Q: The target is a CARD domain-containing protein from Siluroidei, or possibly one domain of it: METVRKNKVFLIDTLSADASIVLQHVQNDNIITRRDYNNLNQPNHTHEQIIIKLLDNVTNKGNDACHKFLQMLEKEELQEIFPQLKELFTPDHTSAERESRPAMAQATNQGKGD

The starting binder is a nanobody: QVQLVESGGGLVQAGGSLRLSCGASGTTSVFDRMGWYRQASGKQRELVASINIDGSTYYADSVKGRFTISRDNAKNTVYLQMNSLKPEDTAVYYCKASEDQEPDVSEYWGQGTQVTVSS

Modelled complex:
């Protein structure tokens, strides 16, 4: 839930490129119901409006739905369609930078890419 | 208790066709969505096709134009017609049925049927 909330602007900007394919995947991964899909998939809504409403729907469903949504975005199929998603899941660019680091002040300065 | 049983798998030569069937038992409910997934050896399970209760469909790009999903709600059965089969279609094919239970979705899986496409 926090990861979706923290990255809301990034997800809107990225996923608005094709809201239709996003809705197909969230429905087929059982993240949303058919009623949810029909309410979101309105022909008079922009792709951006659809993604905003989708993210609100997923966050309102709770932590399990947010976790499933992030797992969906991590799939290779989705990252091929939306290459920018790789920034969300794979921040390490070198072997030395691939070290797992706790979220402490010193490690935060290194690990969070400030 | 709900059980999904796949049938129609087997060995087929490249360019051939197979028709998979998946029947549900232990319920008379009509599912909101039914679909087919596949898992090749050493790979993640992937969505192949799905069909909603209203007849709307989804296909993975790798199968568009070759595979056709359909359902018979009276028989509580979903079908996958697989044409122009390729060796890369070799996998265990799993049936999934989904039932909306607002705000959540319940899902049921079959045991799988092997499809092997020889070159």
């Amino acid at each position: 839930m926090e990861t979706v909330r923290k990255n809301k602007v990034f997800l809107i900007d990225t996923l608005s490129a094709d809201a239709s394919i996003v809705l197909q995947h969230v429905q087929n991964d059982n993240i949303i119901t058919r009623r949810d899909y029909n309410n979101l998939n309105q022909p008079n809504h922009t792709h951006e409006q659809i993604i905003i409403k989708l993210l609100d729907n997923v966050t309102n469903k709770g932590n399990d739905a947010c976790h499933k949504f992030l797992q969906m975005l991590e799939k290779e199929e989705l990252q091929e369609i939306f290459p920018q998603l790789k920034e969300l899941f794979t921040p390490d660019h070198t072997s030395a930078e691939r070290e797992s680091r706790p979220a402490m002040a010193q490690a935060t300065n290194q690990g969070k890419g400030d | 208790q709900v059980q999904l049983v796949e049938s129609g798998g087997g060995l087929v030569q490249a360019g051939g066709s197979l028709r998979l069937s998946c029947g549900a038992s232990g319920t008379t409910s009509v599912f909101d969505r039914m679909g087919w997934y596949r898992q090749a050896s050493g790979k993640q399970r992937e969505l192949v096709a799905s069909i909603n209760i209203d007849g709307s469909t989804y296909y993975a790009d790798s199968v568009k134009g070759r595979f056709t999903i359909s359902r018979d709600n009276a028989k509580n059965t979903v079908y996958l017609q697989m044409n122009s089969l390729k060796p890369e279609d070799t996998a265990v094919y799993y049936c999934k049925a989904s039932e909306d239970q607002e705000p959540d979705v319940s899902e049921y899986w079959g045991q799988g049927t092997q499809v092997t496409v020889s070159s």

Where do they meet?

A: Mainly along the target's Ile21 to Arg35, two helical stretches and the loop between them, and near Glu76 and Glu77. Numbering is sequential along each chain, not an antibody scheme. All structures and binding changes here are computed predictions, not observations.

Q: The first trial is R33L/V105I. What do the old residues touch?

A: The binder's Arg33, in CDR1, hydrogen-bonds to target Gln27 and Asn30 and rests against Gln27 and Asn28. Its Val105, in CDR3, lies on target Asn30 and Thr33. Predicted affinity increases, and both mutations stay. Leucine gives up the hydrogen bonds but keeps the packing, while isoleucine keeps valine's partners. Nonpolar cover may suit this patch, though neither mutation is isolated.

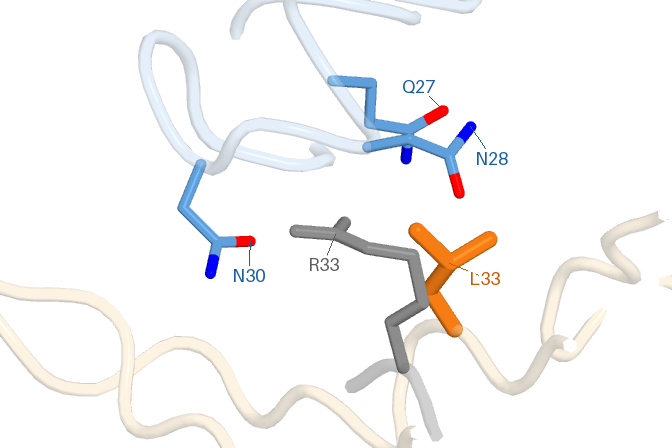
R33L beside target Gln27, Asn28 and Asn30, with the old side chain gray, the new one orange and target residues blue. Here and below, any dashes link polar atoms that lie close in one sampled model; the text follows the consensus of the predictions, so the two can differ.

Q: What about D32N/E107K?

A: The binder's Asp32, in CDR1, now lies against target Arg34, and its Glu107, in CDR3, hydrogen-bonds to target Asn30. The predicted effect is strongly negative, with no reliable pose. Losing two acids and adding a lysine may be unfavorable near the target's arginines.

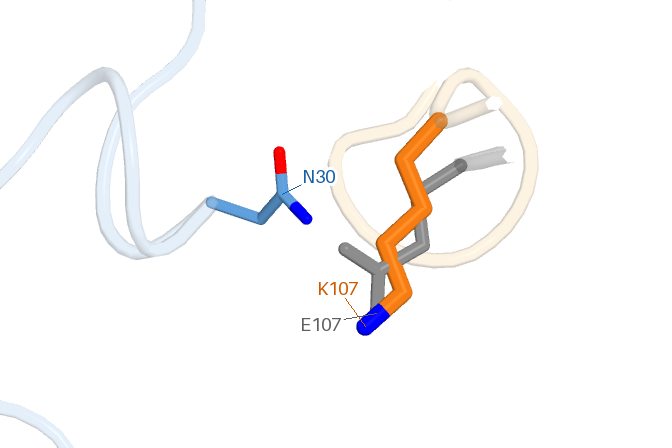
E107K with target Asn30.

Q: And D32E/L33I/I105F?

A: The binder's Asp32 meets target Arg34, Leu33 covers Gln27 and Asn28, and Ile105 covers Asn30 and Thr33. Predicted affinity decreases sharply. Yet glutamate forms a salt bridge with Arg34, isoleucine keeps leucine's partners, and phenylalanine also reaches target Ile31 and Ile32. The contacts don't explain the loss.

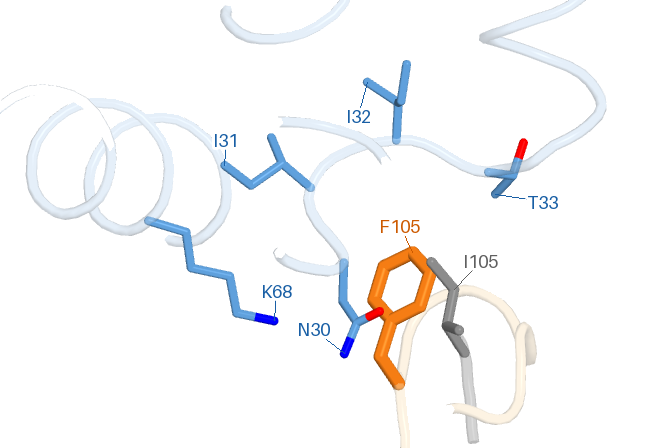
I105F among target Asn30, Ile31, Ile32 and Thr33.

Q: E107D shortens the binder side chain that hydrogen-bonds to target Asn30. What follows?

A: Predicted affinity decreases. Aspartate keeps that bond, but the framework's Gln44 and Leu47 lose hydrogen bonds to target Glu76 and Glu77. A small shift in seating may cost more than the contacts gained elsewhere return.

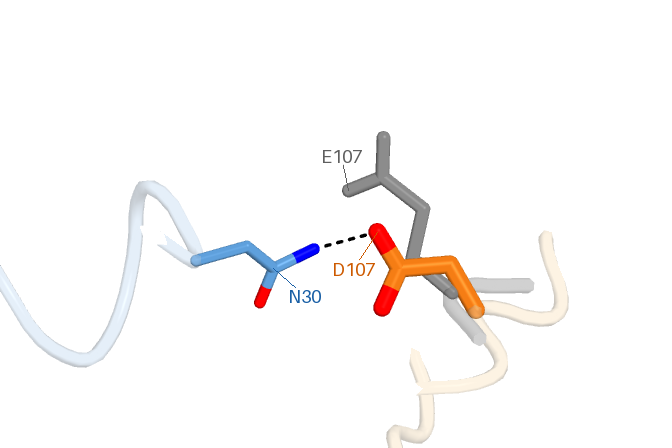
E107D next to target Asn30.

Q: How does D32R/S50T/I105A fare?

A: The binder's Asp32 touches target Arg34, Ser50 in CDR2 hydrogen-bonds to Asn28, and Ile105 rests on Asn30 and Thr33. The predicted effect is heavily negative, and no dependable complex emerges. Repulsion from Arg34, crowding at Asn28 or lost packing could each contribute.

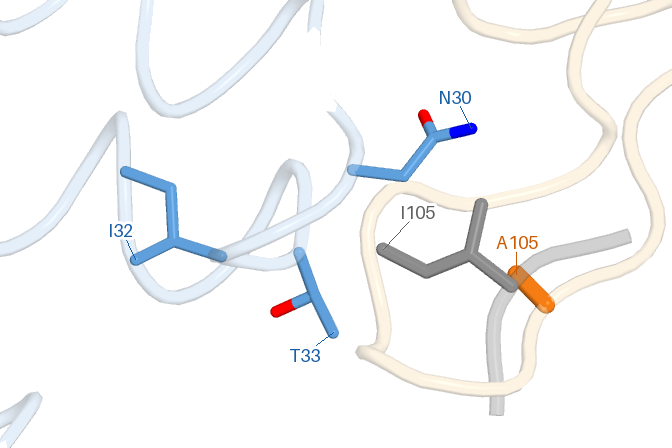
I105A, laid onto the earlier pose, with target Asn30, Ile32 and Thr33.

Q: L33R/P103D/I105V restores two starting residues and changes a CDR3 proline. What happens?

A: The binder's Leu33 sits on target Gln27 and Asn28, Ile105 sits on Asn30 and Thr33, and Pro103 has no steady partner. There is a large decrease in predicted affinity. Arginine hydrogen-bonds again, valine keeps the same partners, and aspartate only grazes target Thr33 and Lys61. The pose shifts, losing the framework's bonds to Glu76 and Glu77. Both the reversions and a loosened loop are plausible causes.

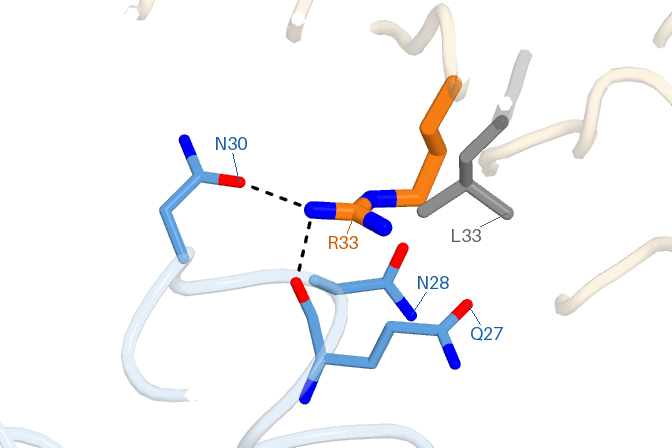
L33R with target Gln27, Asn28 and Asn30.

Q: N52D alters a CDR2 residue that hydrogen-bonds to target Gln27. What is the result?

A: The predicted effect is positive, and Asp52 joins the best design so far. The Gln27 bond goes and aspartate only brushes target Arg34, but opposite charges attract even without close contact, which may explain the gain.

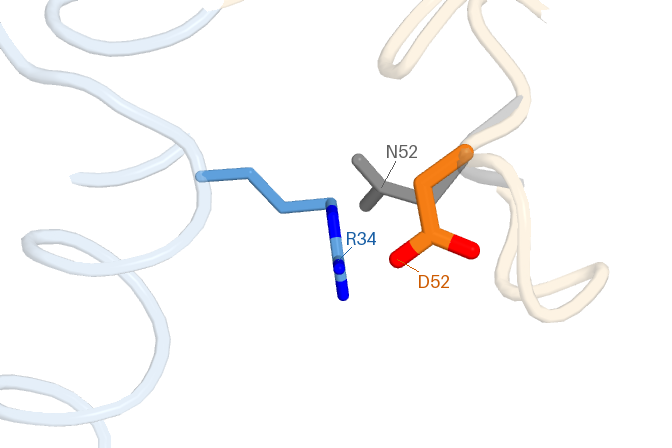
N52D near target Arg34, with the old binder laid onto the new pose.

Q: What does E102L do?

A: The binder's Glu102, in CDR3, leans on target Thr33. Predicted affinity decreases. Leucine touches both Thr33 and Arg35, but that extra packing probably cannot replace a negative charge near the target's arginines.

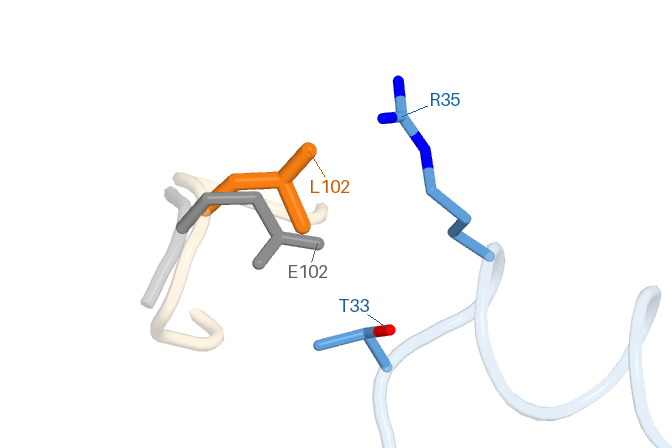
E102L beside target Thr33 and Arg35.

Q: And F31L/L33I, both in CDR1?

A: The binder's Phe31 has no lasting target contact, while Leu33 covers target Gln27 and Asn28. Here the predicted effect is negative. Leu31 stays clear of the target and Ile33 keeps the same partners. Either could disturb the loop's shape, but the contacts offer little explanation.

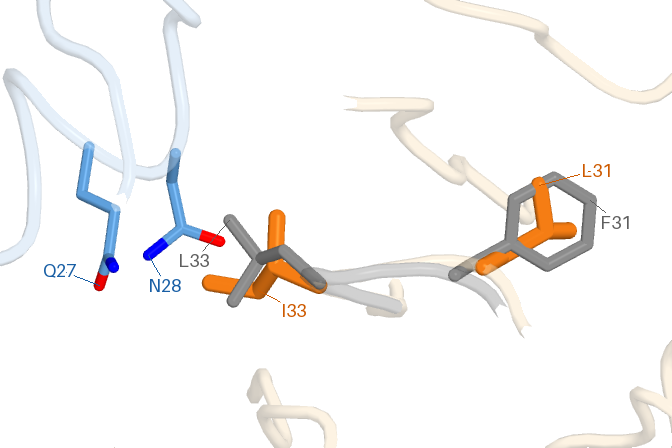
F31L/L33I with target Gln27 and Asn28.

Q: D100E lengthens an acid in CDR3. How does that go?

A: The binder's Asp100 lies against target Thr33 and Arg34 and hydrogen-bonds to the Arg34 backbone. Predicted affinity increases, so Glu100 is carried forward. Glutamate makes the same contacts in a shifted pose. Its extra reach may let the binder settle more comfortably.

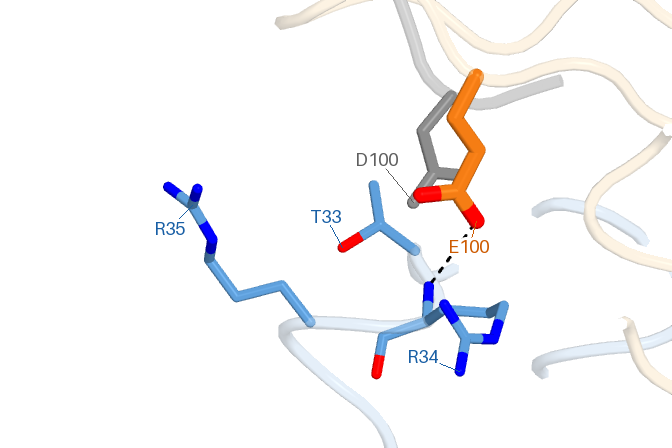
D100E alongside target Thr33, Arg34 and Arg35.

Q: What about D54S/K96R/E100H?

A: The binder's Asp54, in CDR2, forms a salt bridge with target Arg34. In CDR3, Lys96 hydrogen-bonds to the target's Asn28 backbone, and Glu100 holds Thr33 and Arg34. Predicted affinity decreases steeply, and the binder's placement becomes uncertain. Removing two acids around Arg34 is a likely cause, though the bulkier Arg96 may share the blame.

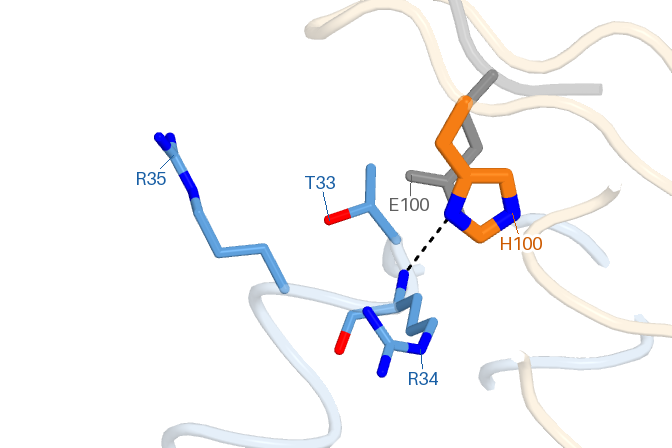
E100H with target Thr33, Arg34 and Arg35.

Q: Q101E adds an acid to CDR3. Does that matter?

A: The binder's Gln101 makes no steady target contact. Predicted affinity is essentially unchanged, and glutamine stays. Glutamate finds no partner either, suggesting that added charge needs suitable placement.

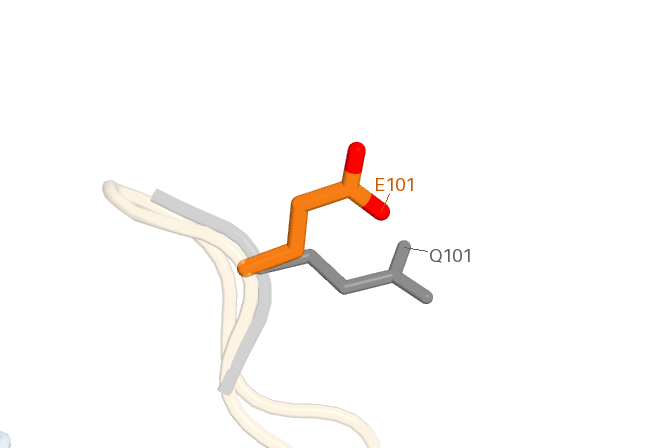
Q101E, with no target residue close enough to draw.

Q: How does V30I/Y58F/E107S compare?

A: The binder's Val30, in CDR1, has no regular partner, Tyr58 in CDR2 rests on target Ile21 and Gln24, and Glu107 hydrogen-bonds to target Asn30. The predicted effect is positive, and all three mutations are kept. Ile30 remains out of contact, phenylalanine keeps the packing, and serine keeps the hydrogen bond. The binder's Lys96 also gains a bond to Asn30. A less polar ring may suit Ile21, and Asn30 seems not to need a charged partner, but the credit cannot be divided.

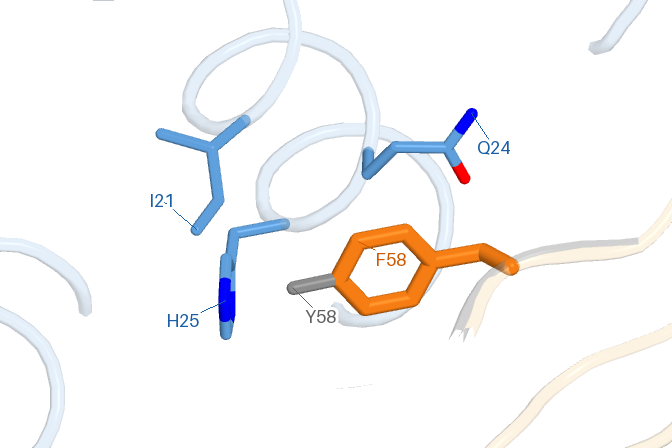
Y58F with target Ile21, Gln24 and His25, the old binder laid onto the new pose.

Q: L33F puts a ring where the binder's leucine covers target Gln27 and Asn28. What happens?

A: A large decrease in predicted affinity follows, with no trustworthy pose. A broad, rigid ring probably fits poorly where leucine or flexible arginine can be accommodated.

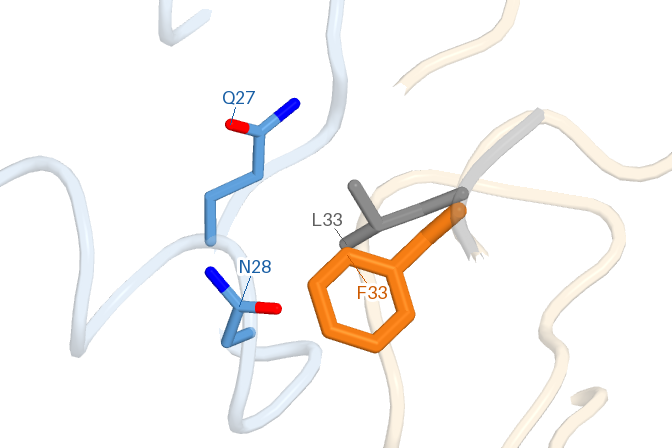
L33F, laid onto the earlier pose, with target Gln27 and Asn28.

Q: And F58W?

A: The binder's Phe58 lies on target Ile21 and Gln24. Predicted affinity decreases. Tryptophan keeps both partners, but the binder's Asp52 loses a salt bridge it has by now formed with target Arg34. The larger ring may nudge CDR2 out of place.

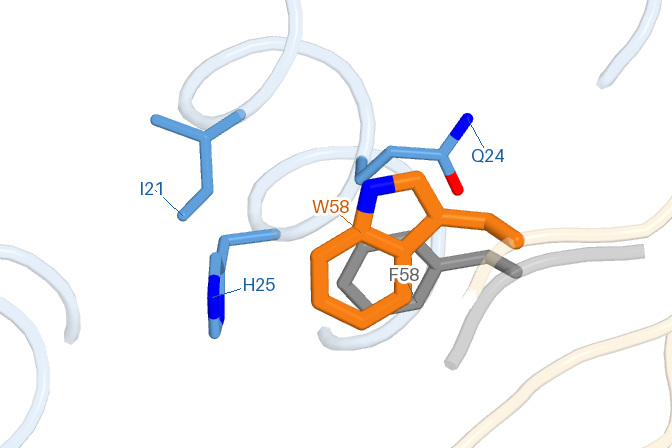
F58W against target Ile21, Gln24 and His25.

Q: S50V replaces the binder's serine that hydrogen-bonds to target Asn28. What is the outcome?

A: The predicted effect is strongly negative, and no convincing pose remains. Valine lacks the hydroxyl and adds branching. Threonine, also branched, appears in another large loss, so space may matter as well as the bond.

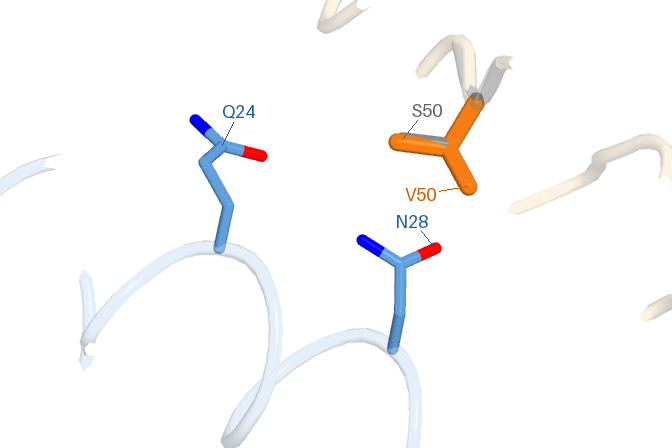
S50V, laid onto the earlier pose, with target Gln24 and Asn28.

Q: Which design is best overall?

A: The one carrying V30I/R33L/N52D/Y58F/D100E/V105I/E107S, with a confidently modelled interface and predicted affinity far above the start: QVQLVESGGGLVQAGGSLRLSCGASGTTSIFDLMGWYRQASGKQRELVASIDIDGSTFYADSVKGRFTISRDNAKNTVYLQMNSLKPEDTAVYYCKASEEQEPDISSYWGQGTQVTVSS

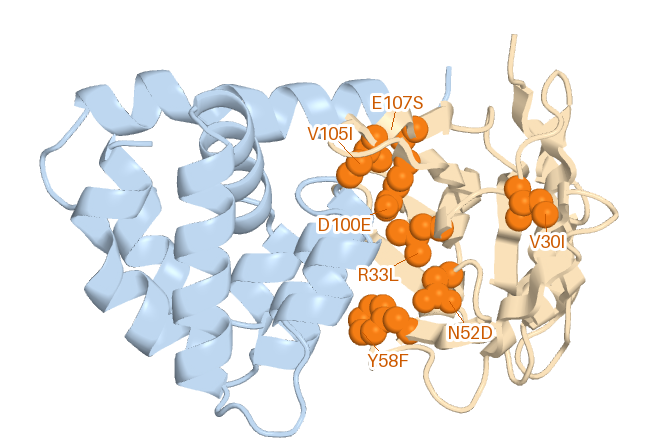
The final complex, with the target pale blue, the binder pale orange and side chains that differ from the start as orange spheres.

Q: What does this target want from a binder?

A: The predictions favor acids around target Arg34 and Thr33, supplied by the binder's Asp52, Asp54, Glu100 and Glu102. Target Asn28 and Asn30 take hydrogen bonds from the binder's Tyr37, Ser50, Lys96, Ser98 and Ser107, with a small hydroxyl side chain preferred at 50. Moderately sized nonpolar binder residues supply the packing: Leu33 on Gln27 and Asn28, Phe58 on Ile21 and Gln24, and Ile105 on Asn30 and Thr33. The framework's Gln44 and Leu47 hold target Glu76 and Glu77.

The predictions disfavor larger rings at binder positions 33 and 58, valine at 50, aspartate at 107, and removing acids near the target's arginines. Every change to the binder's Asp32 accompanies a large predicted loss, though never alone. Extra contacts do not by themselves raise predicted affinity.